# Reading a helical binder against a phosphohexomutase domain

The target is an alpha-D-phosphohexomutase C-terminal domain-containing protein from a eukaryote. The binder covers a surface with two characters. At one end, the target's N-terminal loop and first helix offer Trp3, Lys7, Trp8, Leu11 and Tyr12, with Asp14 just beyond. At the other, strands present Arg60, Phe62, Arg64 and Tyr75.

Target: MGWSVQKWNELYKDLPSRQVKVEVPDRTAVVTTSEETEALKPLGIQDAISAEIKKYQRGRAFIRPSGTEDVVRVYAEASTQEDADSLGDSVAQLVKSFLGSC

The binder is a 90-residue helical minibinder, and its helices 2 and 3 do the touching. In the starting design, Phe50, Lys51 and Ile54 lie against the target's Trp8, Ile47 covers Leu11 and Tyr12, and Arg43 and Arg44 pair with Asp14. On helix 3, Glu70 reaches Lys7 and Trp3, while Tyr85 and Leu88 cover the strands.

Starting binder: HKLSKKEIKKIFKEFRKFLKKISKIFEKAIKQKISFEEFKIKRRKAILKFKNFIEKLEKKFPYLSSSMIEILAKKFLKLMRKFEYKVLSN

Predicted structure:
Amino acid sequence: MGWSVQKWNELYKDLPSRQVKVEVPDRTAVVTTSEETEALKPLGIQDAISAEIKKYQRGRAFIRPSGTEDVVRVYAEASTQEDADSLGDSVAQLVKSFLGSC
Amino acid sequence: HKLSKKEIKKIFKEFRKFLKKISKIFEKAIKQKISFEEFKIKRRKAILKFKNFIEKLEKKFPYLSSSMIEILAKKFLKLMRKFEYKVLSN
Repeated sequence: MGWSVQKWNELYKDLPSRQVKVEVPDRTAVVTTSEETEALKPLGIQDAISAEIKKYQRGRAFIRPSGTEDVVRVYAEASTQEDADSLGDSVAQLVKSFLGSC
Repeated sequence: HKLSKKEIKKIFKEFRKFLKKISKIFEKAIKQKISFEEFKIKRRKAILKFKNFIEKLEKKFPYLSSSMIEILAKKFLKLMRKFEYKVLSN
């Protein structure tokens, strides 16, 4: 009738994560929704991020512009620290590719 | 054996109250500029509170199904991801 112990344990699990700061010429090129982890602009970047996520078990990632600096912050998580690092670094490269690096 | 329409409405009314309590905790913590590590600790505690909330519902509504629990859990997790996003934006 209720949830199993295994199902409750999956909710408690914290996955390995990676945070990356990417310096960019103009952070305002990134437009996201404040309540969702999707990038609306630049066009195509969210599809590219989603493609990277699919490479990893339990992969999740999103980007957001800094409020004060020309920086875009990347968050990534995955089943292992190695995968979280790889996903985070791949998404950081997408940010550099779409927005240009400094 | 299944929940009546009146029971479903009461469950969601109680669930909205639970989510408001959780939201107040996280809104206060975010204003205080908690770290991501502190957020993860608070999230684990909030998940325990959600489990306790579901256990109380199961006692009140014996026909509360696993599928209904899944619906409530998805909404609760969506709220947790909203606060995660805000913490990572600090």

Everything below, structures and outcomes alike, is computed; no experiment stands behind it. Each round edits the best design so far, called the reference.

## The Trp8 patch and the start of helix 3

Might Lys51Phe, in the middle of helix 2, be expected to bind the target more poorly? Yes, much more poorly, so the starting design remains the reference. Lys51 rests its chain along the target's Trp8. An aromatic ring might look like a natural partner for tryptophan, but the model finds no reliable placement for the Phe51 variant. The contacts therefore can't say why it fails.

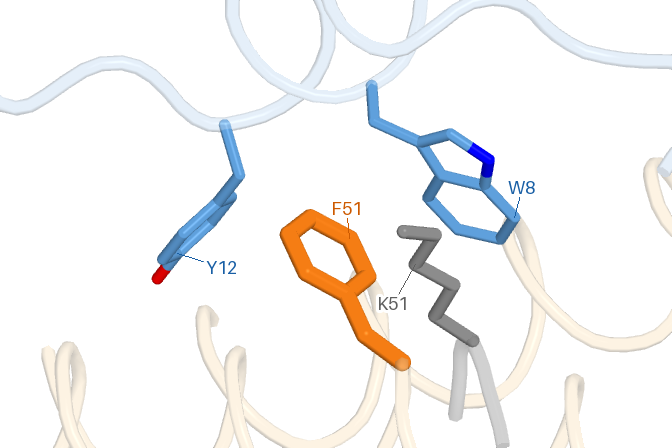
Lys51Phe beside the target's Trp8 and Tyr12, with the old side chain in gray, the new one in orange and target residues in blue. Here and below, any dashes link polar atoms that lie close in one sampled model; the text goes by what most predictions agree on, which may be fewer bonds.

What does Ser66Asp/Ser89Ala, a pair of edits at opposite ends of helix 3, do to affinity for the target? It is predicted to lower it, and the reference stands. Ser66 only grazes the target's Met1 and Trp3, whereas Ser89 hydrogen-bonds to Arg64. Alanine has no hydroxyl to keep that bond, which may contribute. The variant has no dependable pose, though, and the two edits can't be separated.

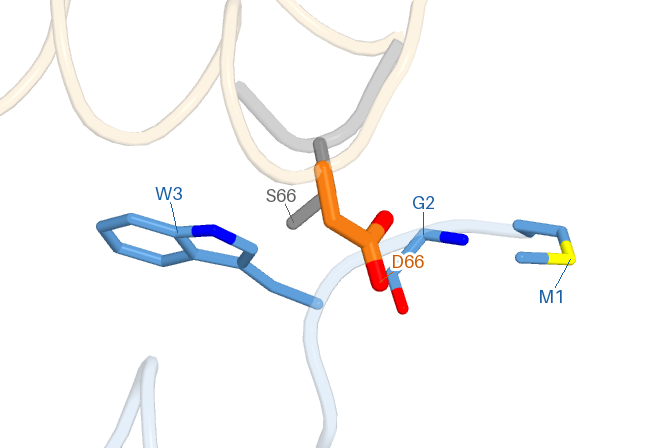
Ser66Asp near the target's Met1, Gly2 and Trp3.

Should Lys51Phe/Pro62Leu, which adds a loop edit to the phenylalanine already seen, be a worry? Yes, binding is predicted to worsen by a wide margin, and the reference is unchanged. Pro62 has no steady contact with the target. Phe51 alone already fares this badly, so Leu62 evidently doesn't rescue it. What Leu62 does by itself stays unknown, again without a trustworthy pose.

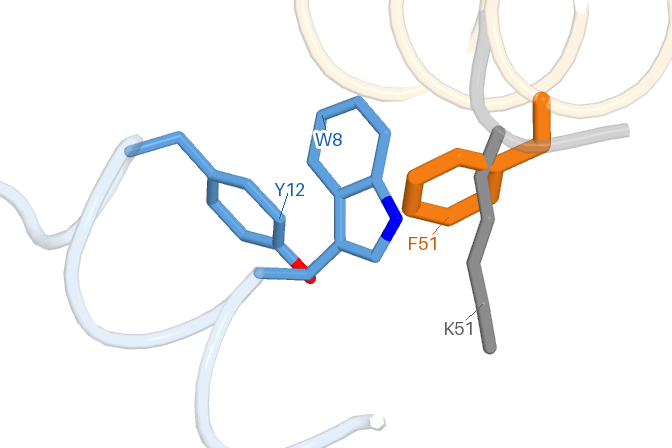
Lys51Phe, from the paired edit, beside the target's Trp8 and Tyr12.

Does Ile47Val/Ser66Asn, one edit on each contacting helix, improve, impair or maintain binding? It likely improves it, and this design becomes the new reference. Val47 still covers the target's Leu11 and Tyr12. Nearby, Arg43 now hydrogen-bonds to the backbone of both residues. Asn66 hydrogen-bonds to the backbone of Met1 and rests on Gly2, where Ser66 made only slight contact. Either change could be helping, but this round can't divide the credit.

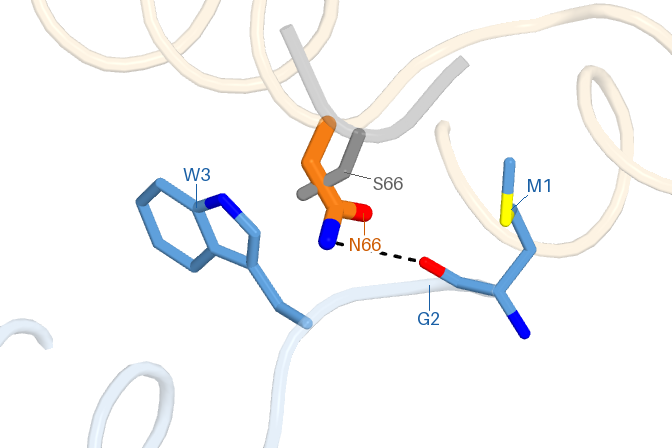
Ser66Asn at the target's Met1, Gly2 and Trp3.

## From the Tyr75 strand to Lys7

What is the impact of Phe36Met/Phe39Val, near the start of helix 2, on binding strength? It is predicted to be about nil, so the edits are not carried forward. Phe36 lies on the target's Tyr75; Met36 keeps that contact and adds Gln19. Position 39 touches nothing steadily in either form. Methionine is also large and nonpolar, which may be why it can stand in for phenylalanine here.

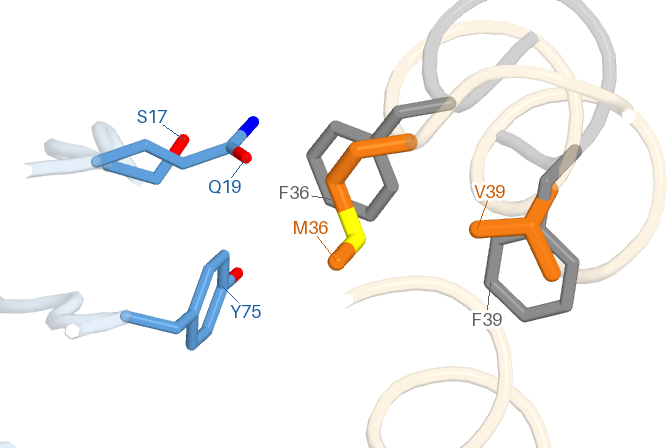
Phe36Met and Phe39Val near the target's Ser17, Gln19 and Tyr75.

Might Glu70Asp, on helix 3, be expected to weaken binding? No; it is predicted to strengthen it by a wide margin, and it joins the reference. Glu70 packs on the target's Trp3 and forms a salt bridge with Lys7. Asp70 keeps the salt bridge and hydrogen-bonds to Trp3. Elsewhere, Phe76 now reaches Leu11. The charge is the same and the side chain one carbon shorter, so the gain probably reflects a better fit between Trp3 and Lys7.

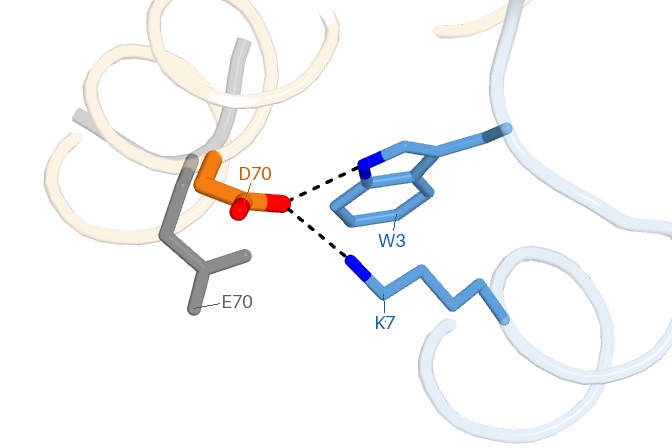
Glu70Asp between the target's Trp3 and Lys7.

What does Lys86Glu, toward the end of helix 3, do to affinity for the target? It is predicted to leave it about the same, and the reference keeps its lysine. Neither side chain has a steady contact with the target. Even a full reversal of charge seems to matter little at a position without a partner across the interface.

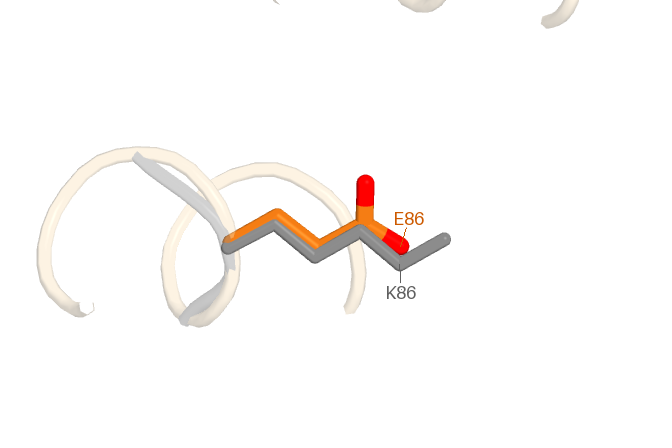
Lys86Glu, with no target residue close enough to be drawn.

## Around Leu11, Tyr12 and Asp14

Is there reason to worry about Arg44Lys/Asn66Pro, which touches both contacting helices? Yes, predicted binding falls sharply, and the reference holds. Lys44 keeps its packing on the target's Tyr12 and Asp14 as well as the salt bridge with Asp14. Pro66 still rests on Gly2 but gives up Asn66's hydrogen bond to that residue's backbone, since proline's side chain has no polar group to make one. Arg43 also loses hydrogen bonds to the backbone of Tyr12 and Lys13. Proline is the more obvious suspect, but the pair leaves that unproven.

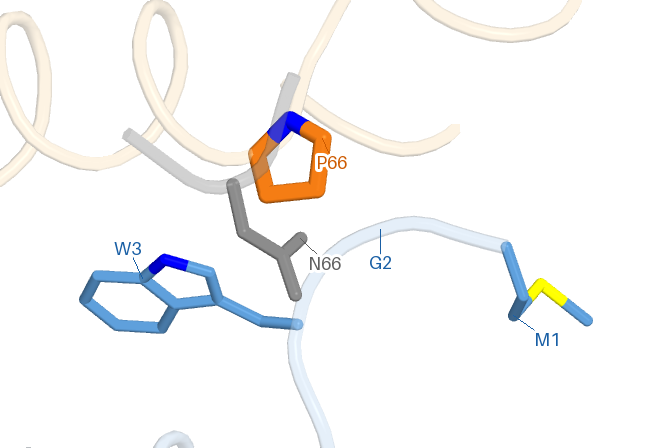
Asn66Pro at the target's Met1, Gly2 and Trp3.

Does Val47Ile, which restores the original residue in the middle of helix 2, improve, impair or maintain binding? It likely impairs it, and heavily, so valine stays. Both side chains cover the target's Leu11 and Tyr12. With Ile47, however, Arg43 loses its hydrogen bonds to the backbone of Leu11, Tyr12 and Lys13. Isoleucine's extra carbon may be enough to disturb how the helix sits there.

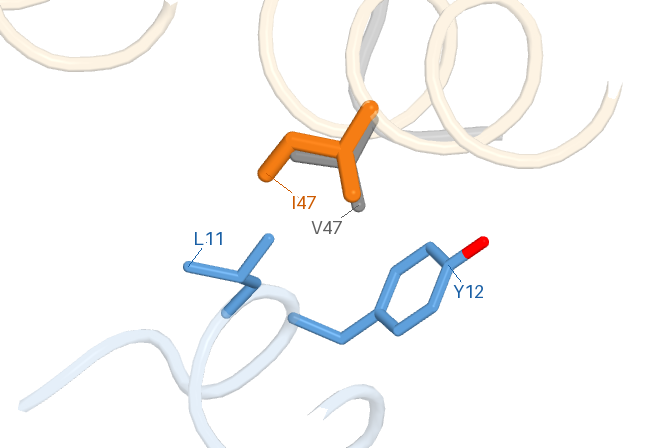
Val47Ile against the target's Leu11 and Tyr12.

## Along both helices

What is the impact of Phe36Met, now without a partner edit, on binding strength? It is predicted to be roughly nil, and the reference keeps Phe36. Met36 again covers the target's Tyr75 and adds Gln19. Other contacts trade places: Lys40 gains a hydrogen bond to Ser17, while Phe76 leaves Leu11. The simplest reading is that this spot accepts either large nonpolar side chain.

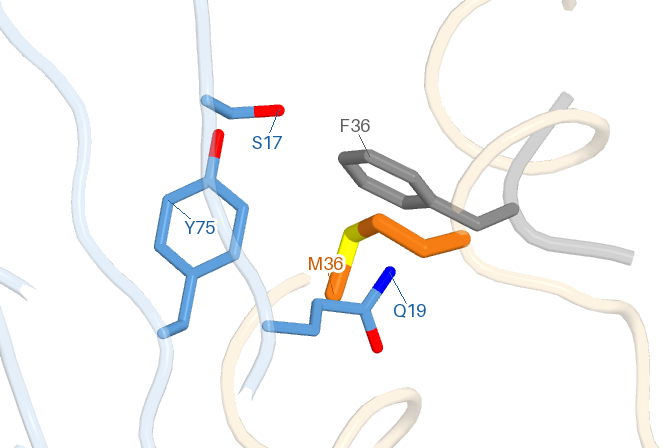
Phe36Met near the target's Ser17, Gln19 and Tyr75.

Might Leu77Lys, in the middle of helix 3, be expected to bind more poorly? No; binding should be similar, and the reference is unchanged. Leu77 packs on the target's Leu11, and Lys77 makes only glancing contact with it. The loss may cost little because Val47, Phe50 and Phe76 of the binder also cover Leu11.

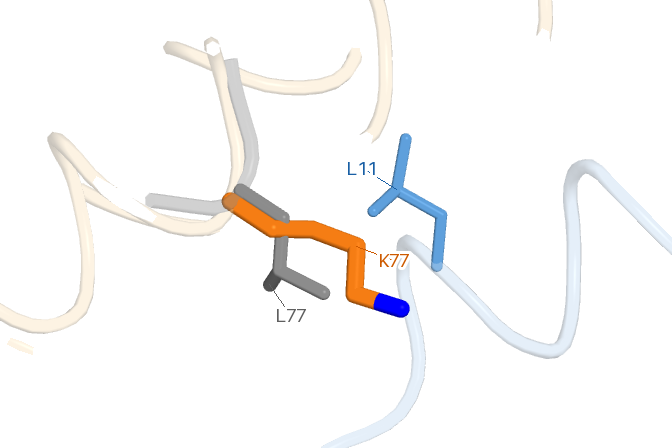
Leu77Lys beside the target's Leu11.

What does Leu64Phe, in the loop before helix 3, do to affinity for the target? It is predicted to leave it about where it was, and leucine remains in the reference. Neither residue makes steady contact with the target, so the larger ring has nothing obvious to gain or spoil at the interface.

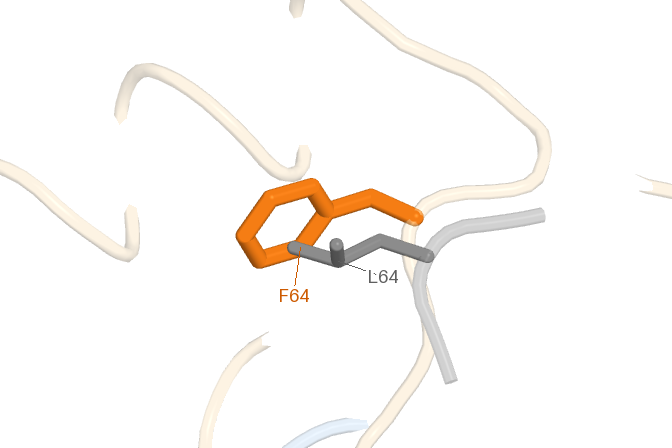
Leu64Phe in the loop, with no target residue close enough to be drawn.

Should Arg44Gln, on helix 2, cause concern? Yes, binding is predicted to be far worse, and arginine stays. Arg44 packs on the target's Tyr12 and Asp14 and forms a salt bridge with Asp14. Gln44 still hydrogen-bonds to Asp14 and to the backbone of Tyr12, but it carries no charge. Losing the salt bridge to an acidic partner is a likely part of the cost; Leu48 also comes away from Tyr12.

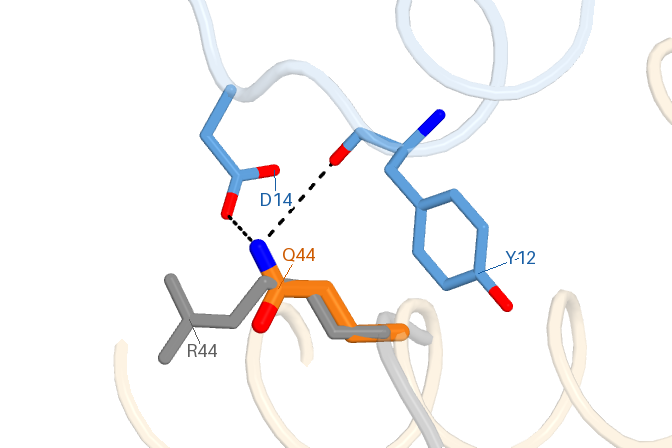
Arg44Gln near the target's Tyr12 and Asp14.

## Helix 3, from Trp3 to the strands

Does Asp70Glu/Lys75Glu improve, impair or maintain binding? It likely impairs it, by a large margin, so the reference keeps Asp70 and Lys75. Glu70 retains the salt bridge with the target's Lys7 but swaps the hydrogen bond to Trp3 for packing. Position 75 has no steady contact either way. Undoing Asp70 simply returns to the earlier, much weaker reference, so that edit alone could account for a large drop. Any share from Glu75 is unknown.

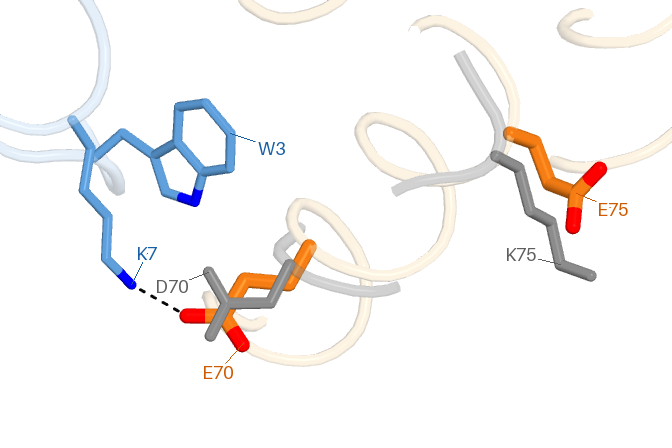
Asp70Glu, from the paired edit, with the target's Trp3 and Lys7.

What is the impact of Asp70Glu/Ile71Lys, the same reversal with a different neighbor, on binding strength? It is predicted to decrease greatly, and the reference stands. The contacts at position 70 change just as before, with the hydrogen bond to Trp3 gone and the salt bridge kept. Position 71 doesn't steadily touch the target, so its own effect, if any, can't be read from this pair.

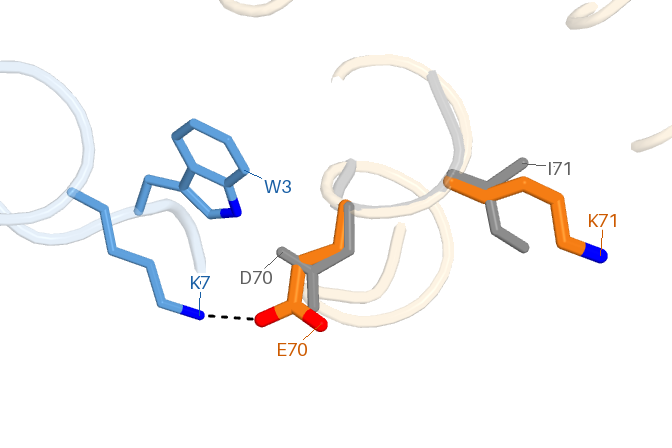
Asp70Glu, from the edit pair with Ile71Lys, near the target's Trp3 and Lys7.

Might Arg81Pro, well inside helix 3, be expected to bind more poorly? Yes, much poorer binding is expected, and arginine remains. Arg81 packs on the target's Arg60 even though the two carry like charges. Pro81 makes no steady contact, and Arg43 and Phe76 lose contacts elsewhere. Proline disrupts regular helices, so damage to helix 3 itself is a plausible cause.

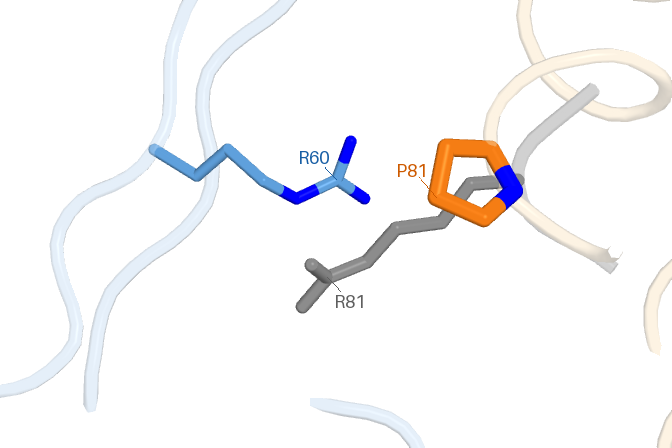
Arg81Pro near the target's Arg60.

What does Glu84Leu, farther along helix 3, do to affinity for the target? It is predicted to leave it much the same, and the reference is kept. Glu84 forms a salt bridge with the target's Arg60 but also sits near Glu77, a like charge. Leu84 gives up both and packs on Phe62 and Tyr75 instead. Nonpolar contact may roughly repay the lost charge pairing.

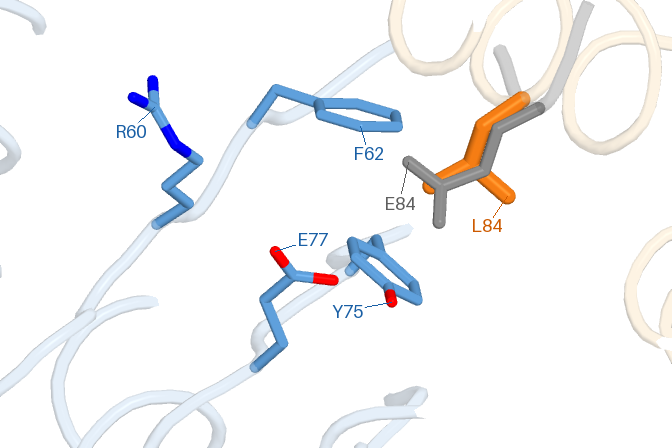
Glu84Leu among the target's Arg60, Phe62, Tyr75 and Glu77.

## The design that leads

The best design overall is the starting binder with Ile47Val, Ser66Asn and Glu70Asp. Its predicted binding is far better than the start's, with a confidently modelled interface.

Final binder: HKLSKKEIKKIFKEFRKFLKKISKIFEKAIKQKISFEEFKIKRRKAVLKFKNFIEKLEKKFPYLSNSMIDILAKKFLKLMRKFEYKVLSN

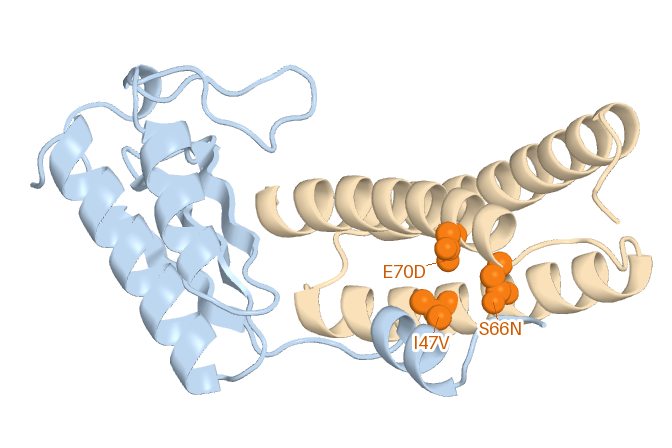
The whole final complex, with the target in pale blue, the binder in pale orange and the side chains that differ from the start as orange spheres.

## What this target wants from a binder

The predictions favor a compact acid at position 70: aspartate, which pairs with the target's Lys7 and hydrogen-bonds to Trp3, over the longer glutamate. At position 47 they favor valine over isoleucine against Leu11 and Tyr12, with Arg43 free to hold the nearby backbone. Position 44 wants a positive charge facing Asp14. Glutamine falls well short there, while lysine remains unresolved because it was only tried alongside Asn66Pro.

Lysine suits position 51 over Trp8 better than phenylalanine does, for reasons the contacts don't reveal. Asparagine at 66 is a promising partner for the target's N-terminal backbone, though its share of the gain was never isolated.

Other positions are more forgiving. Position 36 accepts phenylalanine or methionine over Tyr75, position 84 accepts glutamate or leucine, and position 77 tolerates lysine in place of leucine. Edits at 64 and 86, away from the target, change little. What the predictions advise against is proline inside helix 3 at position 81, loss of charge opposite Asp14, and the assumption that extra bulk over a greasy patch always helps.